Engineer: The target is a PqqD family protein from Azohydromonas, possibly a single domain of it: MGTTSPGSPGMIVREVDGELLVLDTASNHIHQLNRTASIVWRMCREGADPPAIAAALAADFTVDEALALADVQQTLQQLASLNLLSARA

The starting minibinder is: SKPKFRYFINIQVEANSGKEAIEIFKKVRELEKKLKGKFNFELQIKAKSEKELKEVFEEILEIIKKN

The two are predicted to dock like this:
């Protein structure tokens, strides 16, 4: 039972100043992701792996890249628990 | 210098209507200004319809854009 739609149906994403506002109509939730969480979310959706996301964060923020990698992995777990990552079909 | 990478505070709130959702969002924005930080924020809304939910979403966007 797979849908081939790009992106999740019922999810609307808007970006303002590097932050995301996400509407999830399936759960009646609105999420605000700050700039760092938005970078993690967007790059993960585009297929980047955690090391690539960490490198991008280290370019924009004062953070050690290895520490950023650990934080990226934690952020991805949180985003998945909120059902904000692209689901498998 | 670049800002410090900090993010993992997630605020979860339930609103009983679209009007209440807007009021809660405005209070969160005021708290962000006082603390000079940005939260990850989750708002569950007991909306009457998908249309009301989308209307709340667009109004929140306008509040963000005006800041």
């Amino acid at each position: 039972m797979g849908t081939t739609s790009p992106g999740s149906p019922g999810m609307i994403v808007r970006e303002v100043d590097g932050e995301l506002l996400v509407l999830d109509t399936a759960s009646n939730h609105i999420h605000q992701l700050n700039r760092t969480a938005s970078i993690v979310w967007r790059m993960c959706r585009e297929g980047a792996d955690p090391p690539a996301i960490a490198a991008a964060l280290a370019a924009d923020f004062t953070v050690d890249e290895a520490l950023a990698l650990a934080d990226v992995q934690q952020t991805l777990q949180q985003l998945a628990s909120l059902n904000l990552l692209s689901a498998r079909a | 210098s670049k800002p410090k990478f900090r993010y993992f505070i997630n605020i979860q709130v339930e609103a009983n209507s679209g009007k209440e959702a807007i009021e809660i969002f405005k209070k969160v924005r005021e708290l962000e200004k006082k603390l000079k930080g940005k939260f990850n924020f989750e708002l569950q809304i007991k909306a009457k319809s998908e249309k009301e939910l989308k209307e709340v979403f667009e109004e929140i966007l306008e509040i963000i854009k005006k800041n």

Analyst: Every structure here, and every gain, loss or tie, is computed rather than measured.

Engineer: What does P3L do in the binder's N-terminal loop?

Analyst: It is predicted to be harmless. Proline rests against target F61 and makes a backbone hydrogen bond with T62. Leucine touches target V63 instead, and binder K2 loses some contacts. With no net gain, the starting design remains the running best.

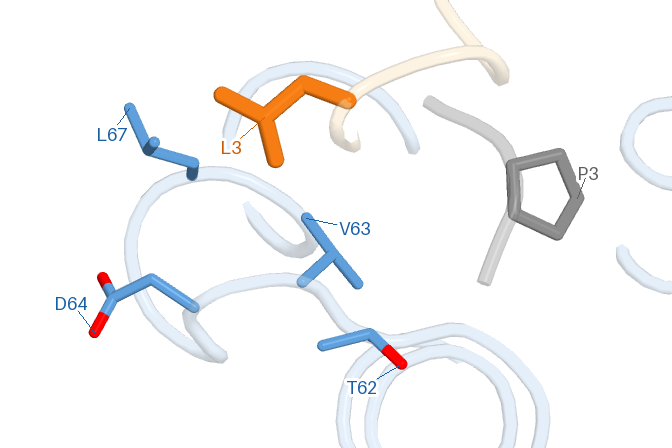
P3L near target T62, V63 and L67, with the old binder overlaid, the old side chain gray, the new one orange and target residues blue. Throughout, dashed lines are the polar contacts of just the one model drawn; the text follows the consensus of the predictions, so the two can differ.

Engineer: How about N40P and L43Y in the binder's second strand, with I64L in its second helix?

Analyst: Predicted binding is far weaker. Binder N40 loses its hydrogen bond to the backbone of target N34, and position 43 no longer pairs with target I30. L64 still contacts target V16 and L21. Proline lacks a backbone NH and may disturb the strand, but no substitution can be blamed individually.

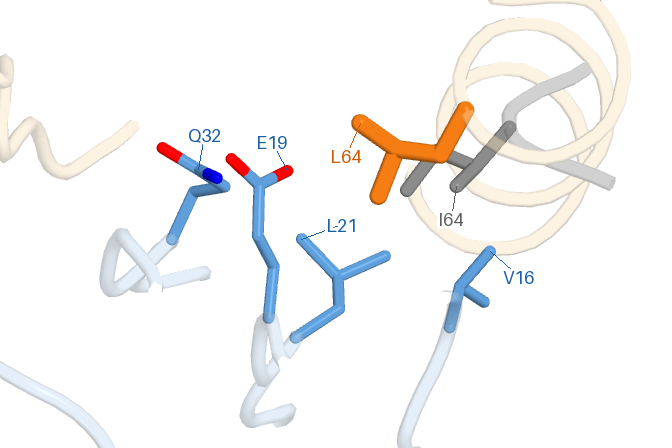
I64L beside target V16, E19 and L21.

Engineer: What if L43Y comes with the loop substitutions F5Q and R6T?

Analyst: That candidate scores below the running best. Y43 keeps the backbone bond to target I30, and binder R6 only grazed the target anyway. However, Q5 gives up the phenylalanine's packing against target T36, F61, V63 and D71, a plausible though unisolated cause.

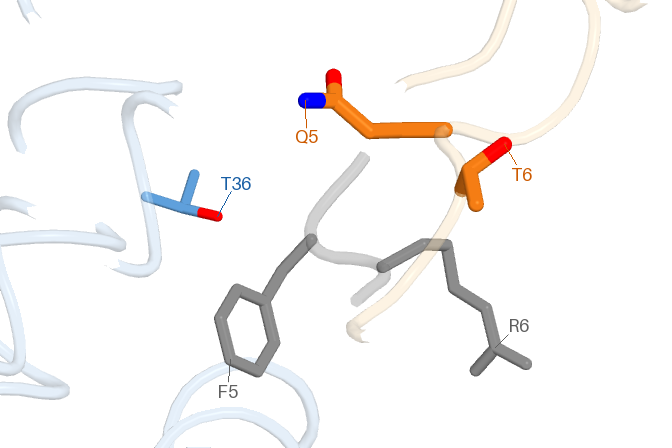
F5Q and R6T near target T36, with the old binder overlaid.

Engineer: And F39H, just before the second strand?

Analyst: Affinity is expected to stay about the same. The residue's backbone hydrogen bond moves from target Q32 to N34. Both contacts use the binder's main chain, which may explain the tolerance. F39 stays.

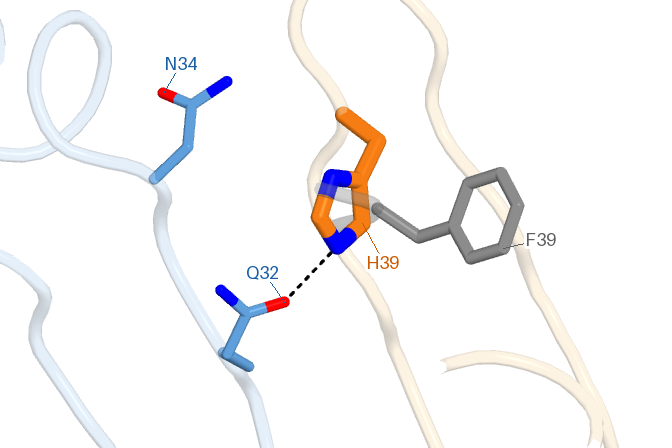
F39H beside target Q32 and N34.

Engineer: What happens with F57V in the second helix?

Analyst: It is computed to be highly unfavorable. Binder F57 lies across target I12, R14, L21, V22, L23 and I30, a largely hydrophobic strand surface. With valine, the complex cannot be modelled confidently, suggesting that this patch needs a large side chain to cover it.

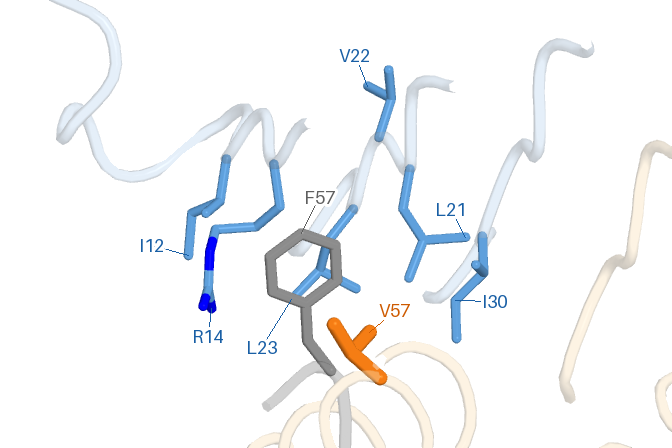
F57V with target I12, R14, L21, L23 and I30.

Engineer: How does F5Y fare?

Analyst: It scores level with the running best and is not kept. Tyrosine preserves the ring's contacts with target T36, F61, V63 and D71 and adds a hydrogen bond to D71. That bond may only repay the cost of taking the polar groups out of water.

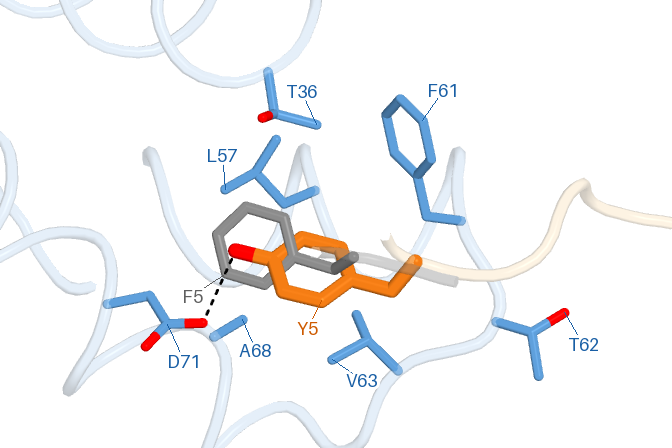
F5Y among target T36, F61, V63 and D71.

Engineer: What about F41V in the second strand?

Analyst: Predicted binding is stronger, making this the running best. Valine keeps the backbone pairing and packing with target Q32 and adds another hydrogen bond to it. Binder F25 now reaches Q32 too, while binder E32 lets go. A smaller, beta-branched residue probably suits the strand and leaves Q32 room to settle.

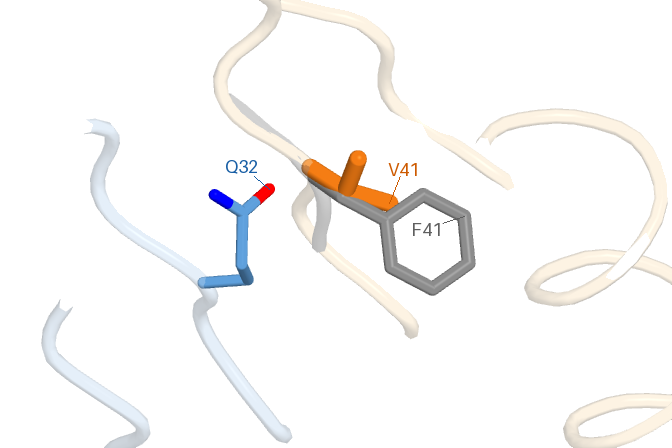
F41V beside target Q32.

Engineer: What does P3L do on this new background?

Analyst: It is computed to be neutral again. Leucine has no stable target contact, whereas proline met target F61 and T62, and binder K2 loses contacts too. These losses do not explain the tie. P3 stays.

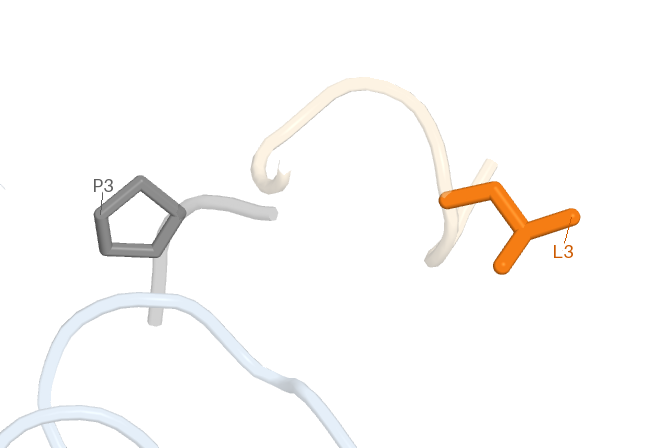
P3L with the old binder overlaid and no target residue close enough to draw.

Engineer: And R6E, in the same loop?

Analyst: It is expected to enhance affinity greatly, and it joins F41V in the running best. Arginine only brushed target T36 and D71. Glutamate nestles against target N34 and T36 and hydrogen-bonds to the backbone of R35, while its own backbone bonds to T36. These residues begin a target helix, where exposed NH groups and a partial positive charge likely favor an acidic side chain.

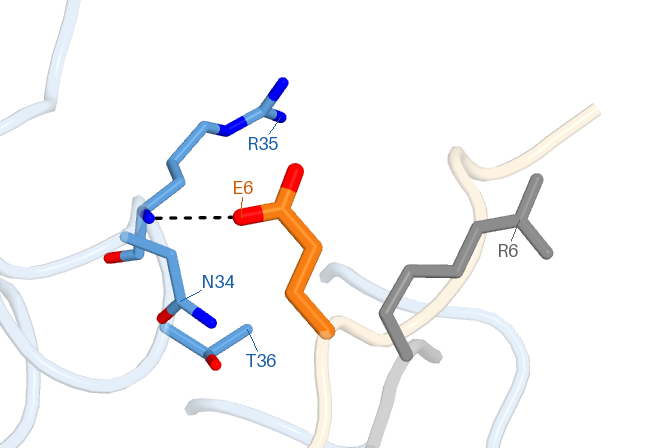
R6E beside target N34, R35 and T36.

Engineer: How about K38P, in the loop before the second strand?

Analyst: It is predicted to be very harmful. Lysine forms a salt bridge with target E19 and a backbone hydrogen bond to N34. Proline loses both and sits against target T36 and A37, while binder E6 loses its hydrogen bonds. The rigid ring seems to intrude on the site that E6 uses.

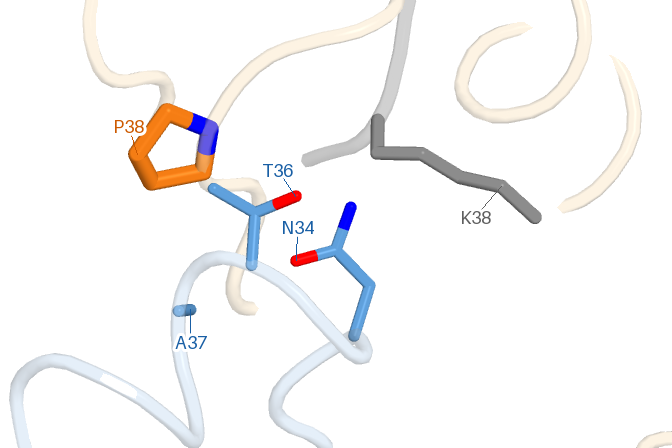
K38P near target N34, T36 and A37, with the old binder overlaid.

Engineer: What does E58L do in the second helix?

Analyst: Predicted binding is essentially unchanged, so E58 stays. Its salt bridge with target R14 disappears, and leucine finds no lasting contact. The ion pair probably contributes little, as is common where water competes for the charges.

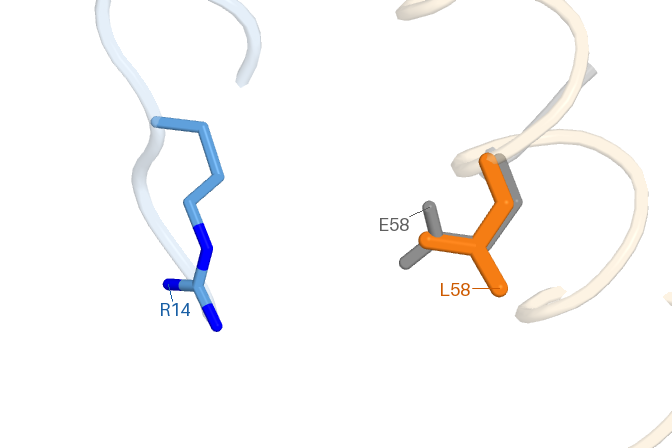
E58L near target R14.

Engineer: And V56W, on the same helix?

Analyst: That scores below the running best. Valine touches target I30, but tryptophan makes no consistent target contact. The bulky ring presumably fits this spot poorly, so more hydrophobic surface brings no benefit.

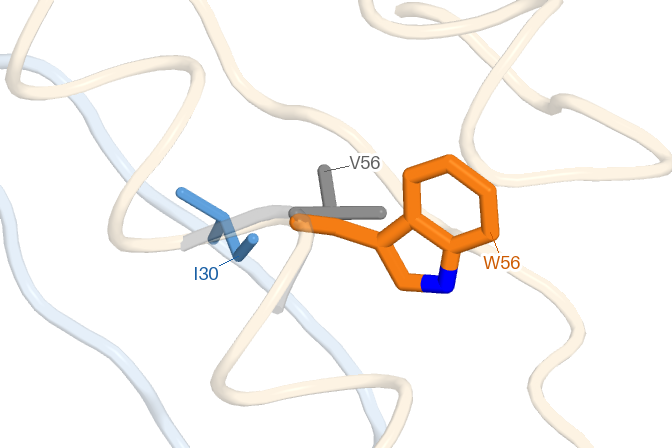
V56W near target I30.

Engineer: What about K2T at the N-terminus?

Analyst: It is expected to reduce affinity. Lysine stretches along target A59 through T62, with hydrogen bonds to T62 and the backbone of A58. Threonine touches only target F61, and binder P3 loses its bond to T62. Lysine's reach and charge likely suit the carbonyls exposed at this target helix's end.

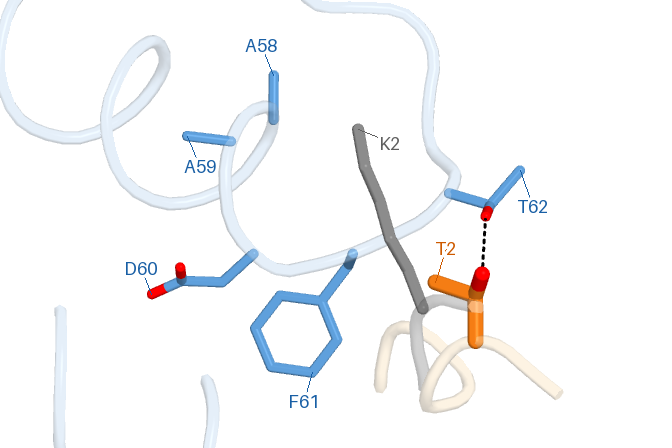
K2T beside target A58, D60, F61 and T62.

Engineer: How do F5K, L43M and F57Y fare together?

Analyst: The combination is computed to be strongly unfavorable, and the binder shifts position. K5 abandons the site around target F61 and V63. The backbone at 43 pairs with target Q32 instead of I30, and Y57 retains only target L21, L23 and I30. Adding polarity at two mostly hydrophobic sites could be responsible, but the effects cannot be separated.

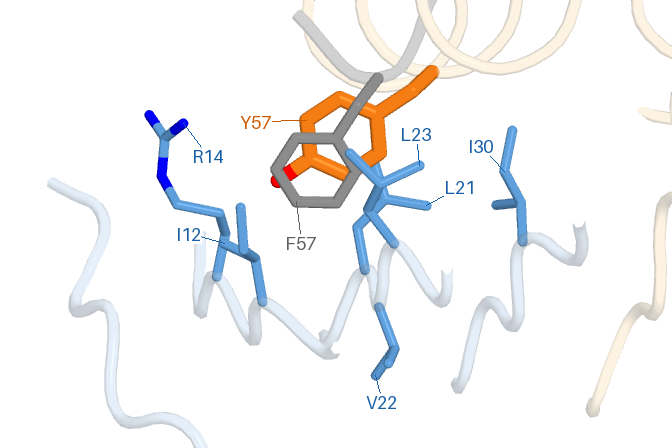
F57Y with target I12, R14, L21, L23 and I30.

Engineer: What about F5Y with N10L in the first strand and E42S in the second?

Analyst: Predicted binding is stronger, and all three enter the running best. Y5 keeps its packing and hydrogen-bonds to target D71. L10 reaches target L82, where asparagine had no steady contact. S42 hydrogen-bonds to target H31 rather than H29 and still touches L82. F5Y alone was neutral on an earlier background, so the strand substitutions may matter, but none can take the credit.

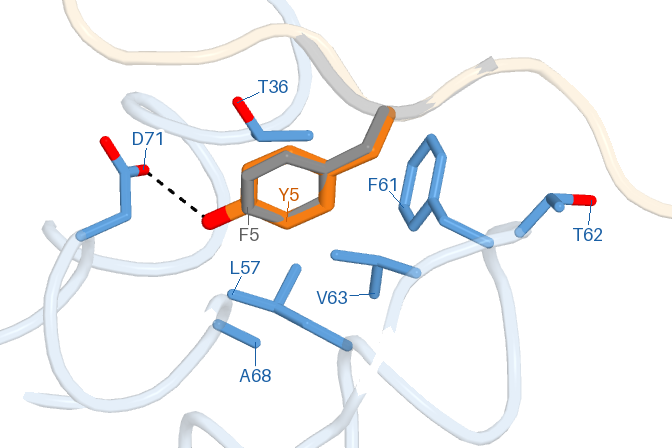
F5Y among target T36, L57, F61, V63, A68 and D71.

Engineer: And the loop substitutions K2Y, F8T and K38Y?

Analyst: Together they are predicted to be harmful. Y2 loses lysine's hold on target A58 through T62. T8 no longer packs against target A37 and T75, though it contacts D71 and Q78. Y38 keeps the backbone bond to target N34 but cannot form the E19 salt bridge. The result agrees with K2T, although any of these losses could contribute.

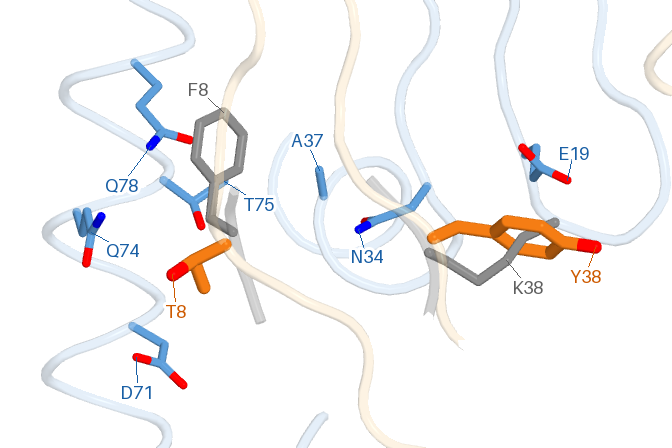
F8T and K38Y near target E19, N34, A37, D71, T75 and Q78.

Engineer: Which design is best overall?

Analyst: The one carrying F5Y, R6E, N10L, F41V and E42S. It scores far above the start, with a confidently modelled interface: SKPKYEYFILIQVEANSGKEAIEIFKKVRELEKKLKGKFNVSLQIKAKSEKELKEVFEEILEIIKKN

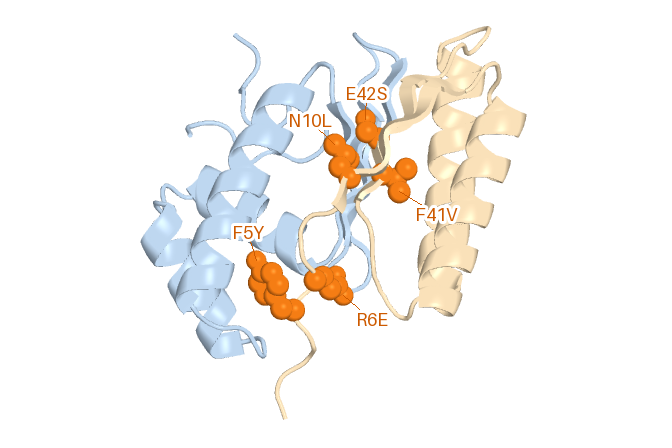
The final complex, with the target pale blue, the binder pale orange and side chains that differ from the start as orange spheres.

Engineer: So what does this target want from a binder?

Analyst: The predictions favor a binder strand that pairs with target N28 through Q32, with valine rather than phenylalanine at binder position 41. Beside it, they favor a helix covering target L21, L23 and I30, with a large hydrophobic ring at binder 57 and a compact side chain at 56.

In the binder's N-terminal loop, they favor glutamate at 6 against the helix start at target R35 and T36, phenylalanine or tyrosine at 5 against target F61 and V63, and lysine at 2 reaching target A58. Binder positions 3, 39 and 58 tolerate the replacements tried.

They argue against shrinking binder F57, shortening K2, enlarging V56 to tryptophan or putting proline at 38. Proline at binder 40 and glutamine or lysine at 5 also look risky, though those appear only in combinations.